The target is a CAP domain-containing protein from Vannielia, and the sequence used here may be just one domain of it. Its site combines a helix bearing several basic side chains with neighbouring strands and loops that offer aromatic rings, a proline and exposed glycine backbone.

Target sequence: MKHLPLALAALILASTATAQAPHHRAAPEGMALQPVASDLAAEFGAQLNAYRKSKGRSPLTVAPGLERAAADHADDMAKKGYFSHKGRDGSTPEVRINRRGCSGRTAENIAGGYPSVSAVMKGWRKSKLHNENLLQSEVRYFGIAKVGDKWVLNLASNC

The starting design is a helical minibinder of 65 residues: MAKLTFEEYMEQETSELLQRLSKLYGINWPKLFKKNPEKLDKMTDEEFNKFEYEEMMKEVEEKEK

Computed backbone of the complex, before any changes:
């Protein structure tokens, strides 16, 4: 009775795109700064770039467009209760990044449940595909967001 | 059913596994990990992965009682 099924290959726990207002950016404050404070970007960027330097990669620069794309998706996942690279509007990471003015080589990492930048970085380094994105040589910019327990990292070569 | 070993855990996508277990068992991972925030930040990657696995398995076993 203490065994877990290991064979759950597809982890995407879909919710249906049924009832909802499509967005979470309609926050009541309107004029408020995004909840992804510059402190998060600075803390994450410092750890990301230290790691990239340790692996011989160039540092990445935060881009406001990528922060906004990351915040949009993190908010969507947190408020609509799902965990997927595919947005409820059908968007891919590249589409969301392009909507915010960035382009070229793009990538995304997502995570849930980590309490700190150090913890999410450790989780992403553990995963081969996420780690490859952290060390992507063709990207120059990043944006990071956390809404609720959801983390989104977006990467792009052009902003 | 076979128990998830540490080696099997290391091969899985951790965020997806934790999200699935949270839904199945009602486990609140952010609160659980928050108990020792300074300890988490001081761990090496290897120490963190082992700690995370052990906490995950403790919570799953407790919920299955």

All structures and outcomes here are computed, with the effect of each edit inferred from a predicted interface and never measured. Each variant is made from the best design so far, called the reference, and compared with it.

The first variant combines K23I, N49S and V60S, and gives a predicted loss. In the reference, binder K23 grazes target G81, while N49 and V60 in helix 4 rest against target K126 and L4, respectively. The short serines may give up that packing, but the variant cannot be placed reliably and no single edit can be blamed.

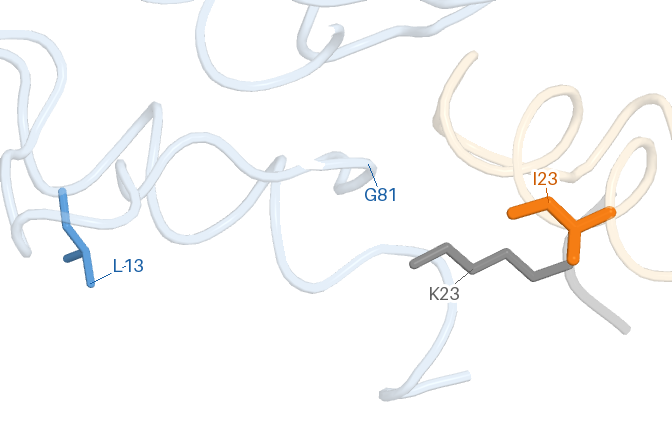
K23I near target L13 and G81, with the old side chain in gray, the new one in orange and target residues in blue. Throughout, dashed lines are the polar contacts of just the one model drawn; the discussion ignores those that don't recur across predictions.

E13D leaves predicted affinity about the same. Binder E13, in a loop, hydrogen bonds to target S127 and H130, whereas the shorter aspartate only leans on H130. The binder shifts and its Y9 leaves target K126, so these contacts appear dispensable at this stage. The starting design remains the reference.

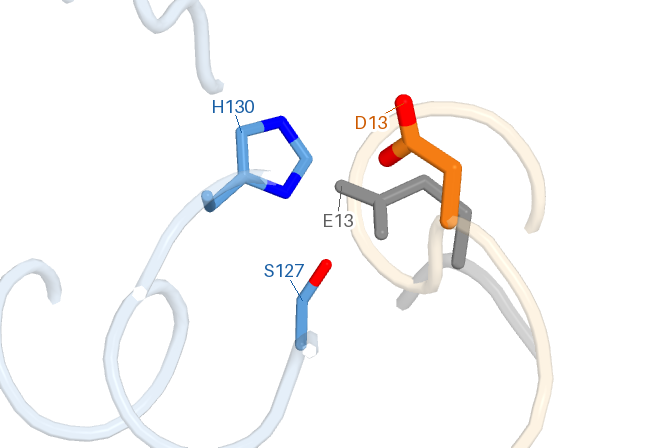
E13D beside target S127 and H130.

Together, F6Y, S15N and P37V bring a large predicted gain. In binder helix 2, S15 lay against target F83 and A111; N15 meets A111 and Y114 and hydrogen bonds to the backbone of G112. In helix 3, V37 reaches target P115, where the proline had no lasting contact. Position 6 stays off the interface.

As the binder settles differently, its F33 meets target Y114 and its E52 forms a salt bridge with target K126, which binder Y9 and Q12 release. An amide that reaches exposed backbone and a nonpolar group against a proline ring are both plausible contributors, although their effects are not separated. All three edits are carried forward.

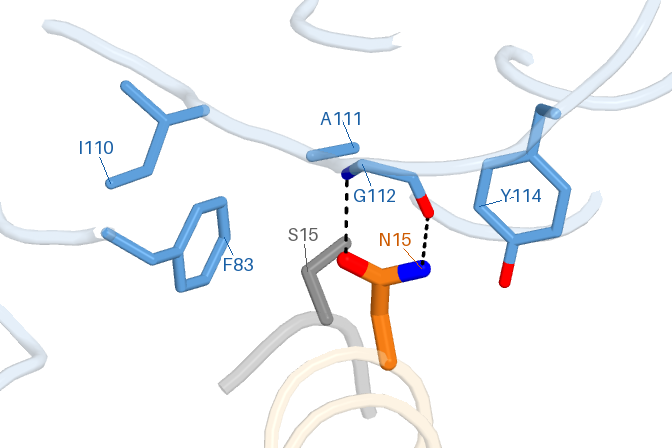
S15N among target F83, A111, G112 and Y114.

With Y9D, F33K and L40D, predicted affinity decreases sharply. In the reference, binder F33 covers target Y114 and P115, the backbone of L40 bonds to target K122, and Y9 brushes target K126. The variant has no dependable placement. Putting charges in place of these large, mostly nonpolar groups may disturb both the interface and the binder's fold.

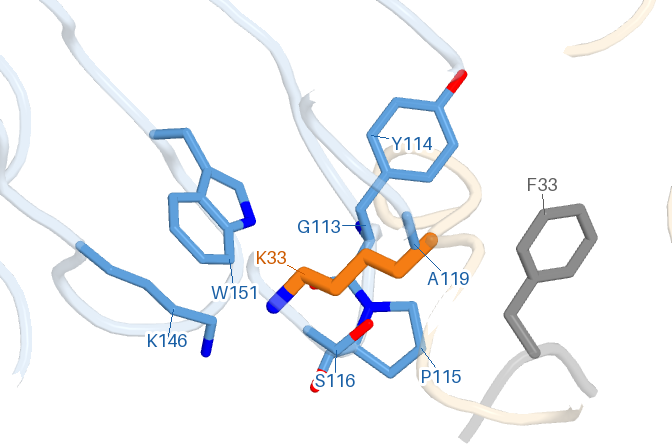
F33K, overlaid on the reference pose, near target Y114, P115 and K146.

The variant carrying E11D, N15E and R20N is expected to be a much weaker binder. Binder E11 and R20 had little or no target contact, so suspicion falls on position 15, where glutamate cannot donate a hydrogen bond to target G112 as asparagine can. This remains an inference, since the edits come together and the new geometry is uncertain.

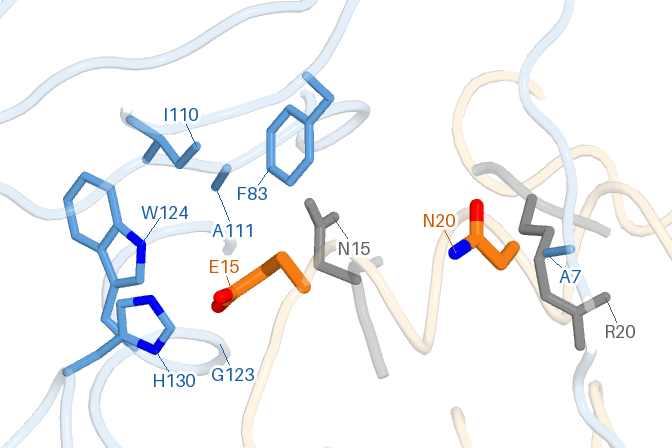
N15E and R20N with target residues including A7, F83, A111 and H130.

E52R alone causes a large predicted loss. From binder helix 4, arginine still hydrogen bonds to target Y114, but the salt bridge to target K126 disappears. The binder moves, and its T14 and N15 lose contacts too. A positive charge probably sits poorly beside this lysine.

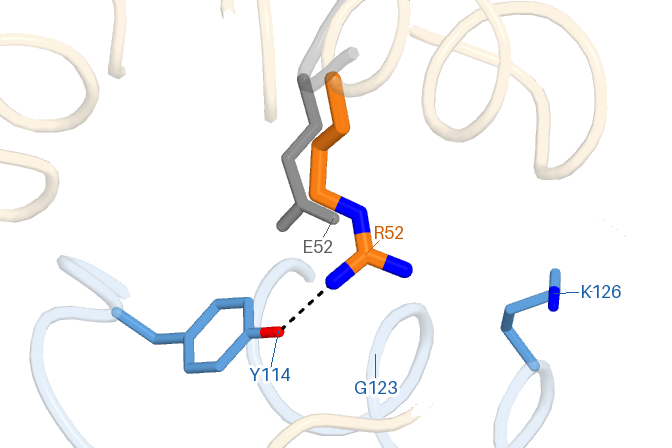
E52R beside target Y114, G123 and K126.

Combining E8Q, E13L and E16Q makes predicted affinity decrease steeply. Binder E13 had bonded to target S127 and E16 had rested on target F83, while E8 had no regular partner. No convincing arrangement emerges for the variant. Leucine cannot make the side-chain hydrogen bond, and removing three acids may reduce attraction to a basic site.

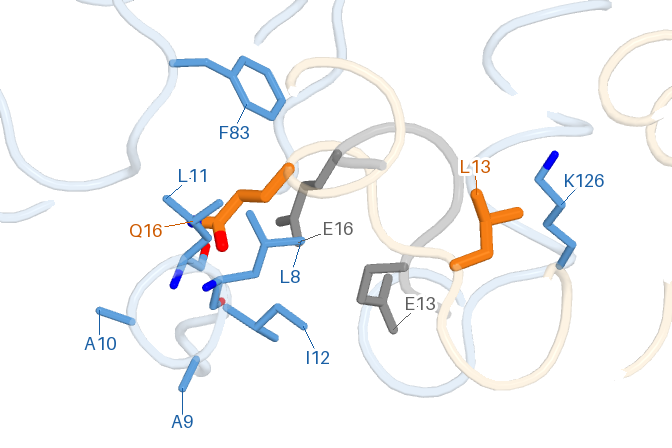
E13L and E16Q, overlaid on the reference pose, with target L11, F83 and K126.

Y9M, M10T and F33V produce a large predicted loss. In the reference, binder M10 lies along target K126, Y9 skims the same lysine, and F33 spans target Y114 and P115. Threonine and valine have less reach, and their branching near the backbone suits helices poorly. Either effect could matter, but the new contacts cannot be read with confidence.

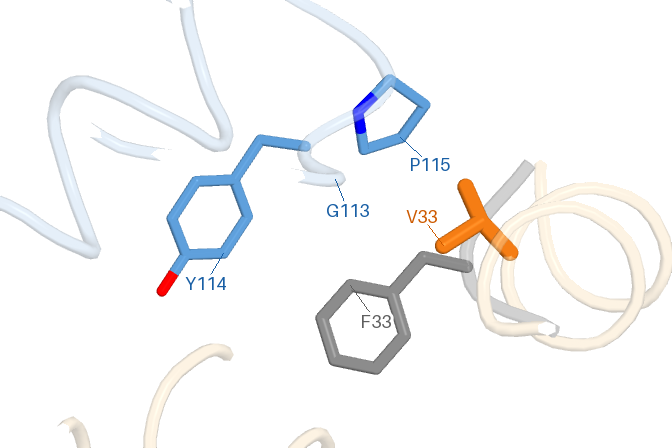
F33V, overlaid on the reference pose, near target G113, Y114 and P115.

With P30L, predicted affinity increases. Proline in binder helix 3 touched only target G113. Leucine contacts G113, P115 and D149, and its backbone hydrogen bonds to that of G113. Proline lacks an amide hydrogen, so the edit may help by freeing a backbone donor as well as by extending the side chain. In the adjusted pose, binder N15 bonds to target Y114 and K34 meets target P115, while binder E16 and F33 give up their packing on target F83 and Y114, respectively. This variant becomes the reference.

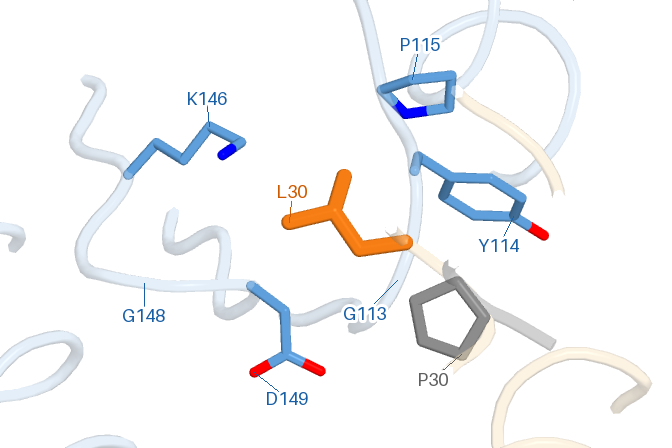
P30L beside target G113, P115 and D149.

T14V is expected to make a far weaker binder. Threonine in binder helix 2 both touches target K126 and hydrogen bonds to it. Valine has nearly the same shape but no hydroxyl, which suggests that the polar group matters, although the variant's own pose is unresolved.

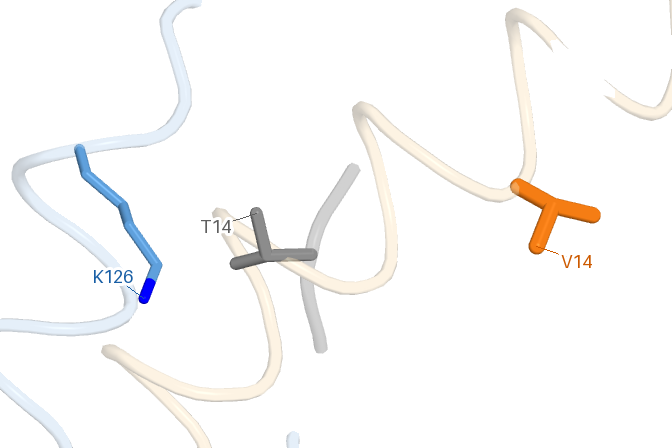
T14V, overlaid on the reference pose, beside target K126.

A large predicted loss follows from T14S, L30P and F48W, with no trustworthy placement. Restoring proline undoes the edit that improved contact around target G113, but earlier references tolerated it, so the other edits probably contribute. Serine lacks the methyl group of binder T14 beside target K126, and tryptophan may be too bulky where binder F48 fits against target Y114, A119 and K122.

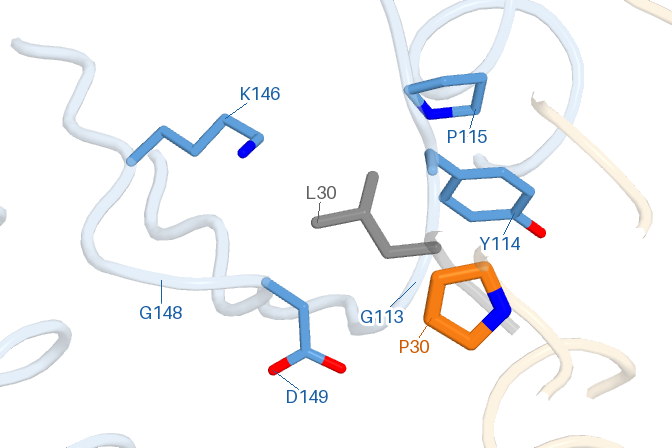
L30P near target G113, P115 and D149.

For N15R, E16Y and K34R, predicted affinity decreases greatly. Binder N15 had bonded to target G112 and Y114, E16 had only grazed target F83, and K34 had leaned on target P115. A long, charged arginine seems ill suited to the asparagine's niche, though the uncertain structure leaves the cause open.

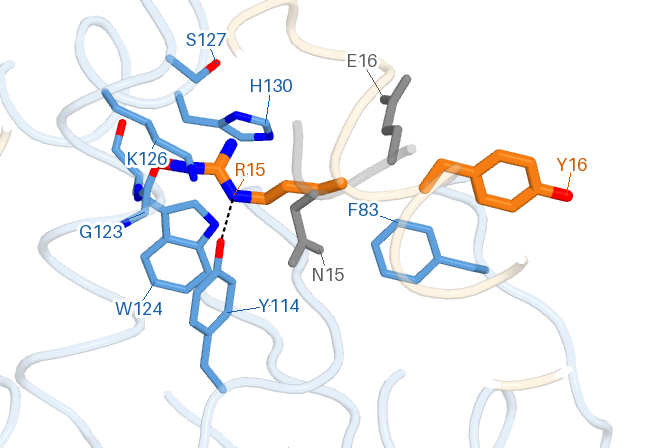
N15R and E16Y with target F83, Y114, K126 and H130.

E16D, Q19R and L30M together give a large predicted loss. Binder R19 keeps glutamine's contact with target F83 but loses its packing and hydrogen bond at target G112. M30 touches target G113 and D149 without leucine's backbone bond or its contact with P115, and D16 has no steady partner. As the binder shifts, its N15 leaves target A111 and G112, and its K34 leaves target P115. Methionine also has an amide hydrogen, so the bond to G113 apparently depends on positioning as well.

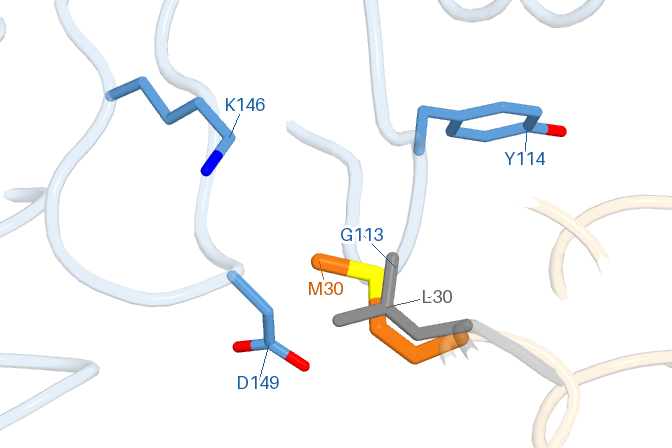
L30M near target G113, Y114 and D149, with the old binder overlaid on the new pose.

The variant with T14W, Q19S and F48W is expected to be a much weaker binder. It removes the hydroxyl beside target K126, shortens the side chain that reached target F83 and G112, and enlarges the ring against target Y114, A119 and K122. Any of these could spoil the fit, and no reliable pose is available to distinguish them.

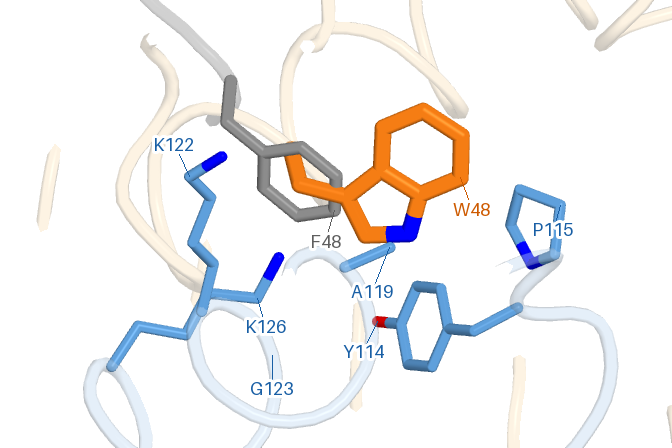
F48W, overlaid on the reference pose, among target Y114, A119 and K122.

D41N makes predicted affinity decrease sharply. Aspartate in binder helix 3 hydrogen bonds to target S116, rests on S118 and bonds through its backbone to K122. Asparagine is similar in size but neutral, and exchanges an acceptor oxygen for a donor group. Its placement is uncertain, but the comparison suggests a need for the carboxylate.

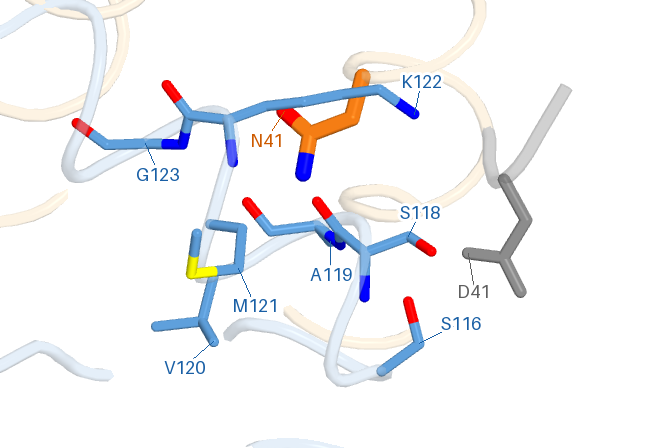
D41N, overlaid on the reference pose, near target S116, S118 and K122.

V37A brings essentially no predicted change. Both binder side chains touch target P115, so a methyl group appears sufficient here, and valine's extra bulk is unlikely to explain the earlier gain. The reference keeps valine.

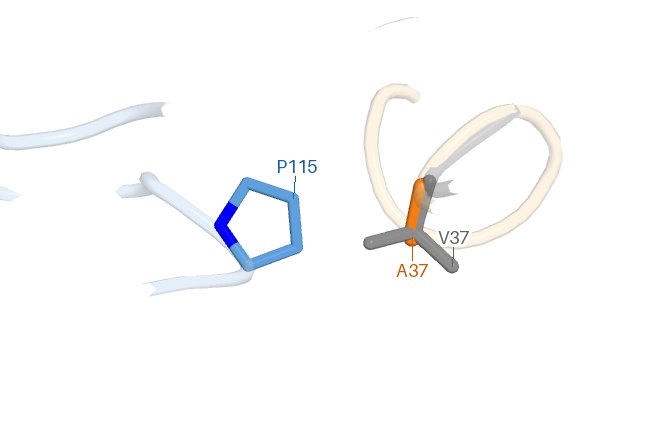
V37A beside target P115, with the old binder overlaid on the new pose.

Y9E leads to a large predicted loss. Binder Y9 has no persistent target contact in the reference and the variant cannot be positioned reliably, so contacts do not explain the result. Every variant that replaces this tyrosine fares worse, perhaps because it supports the binder's own fold.

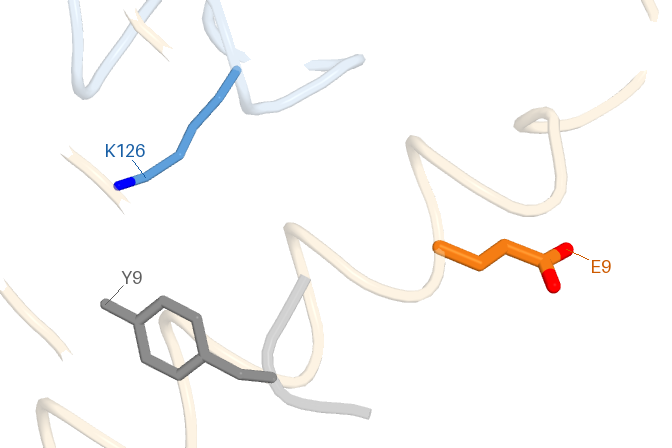
Y9E, overlaid on the reference pose, with target K126.

The best design overall carries F6Y, S15N, P30L and P37V. Its interface is confidently modelled, and it is expected to be a far stronger binder than the starting design.

Final sequence: MAKLTYEEYMEQETNELLQRLSKLYGINWLKLFKKNVEKLDKMTDEEFNKFEYEEMMKEVEEKEK

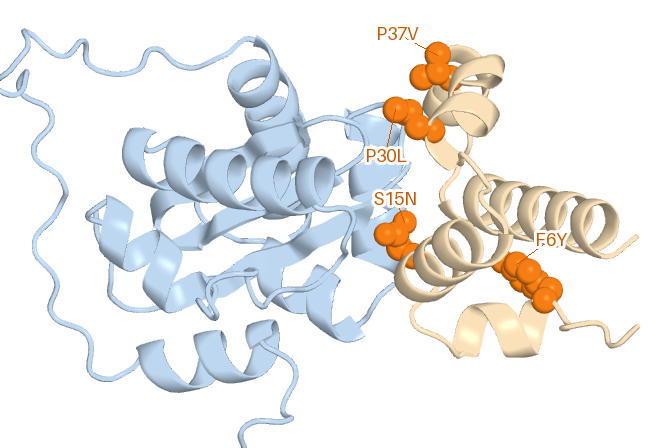
The final complex, with the target in pale blue, the binder in pale orange and side chains that differ from the start as orange spheres.

The predictions favor a binder that meets the target's G112 to P115 stretch with both hydrogen bonds and nonpolar packing. The neutral amides of binder N15 and Q19 reach the backbone of target G112, and binder L30 pairs with the backbone of target G113. Binder L30, F33, K34, V37 and L40 surround target P115, with alanine serving about as well at position 37.

Along the target's basic helix and the adjoining loop, the predictions favor acidic and hydroxyl groups. Single edits support binder T14 and E52 facing target K126, and binder D41 facing target S116. Binder F48 against target Y114, A119 and K122 is tested only in combination, and the salt bridge from binder D45 to target R125 is modelled but untested. The clearest things to avoid are reversing the charge at binder position 52, neutralizing 41, removing the hydroxyl at 14, keeping proline at 30 and putting an acid in place of Y9. More tentatively, the predictions also disfavor charged side chains at 15 and 19 and a larger ring at 48.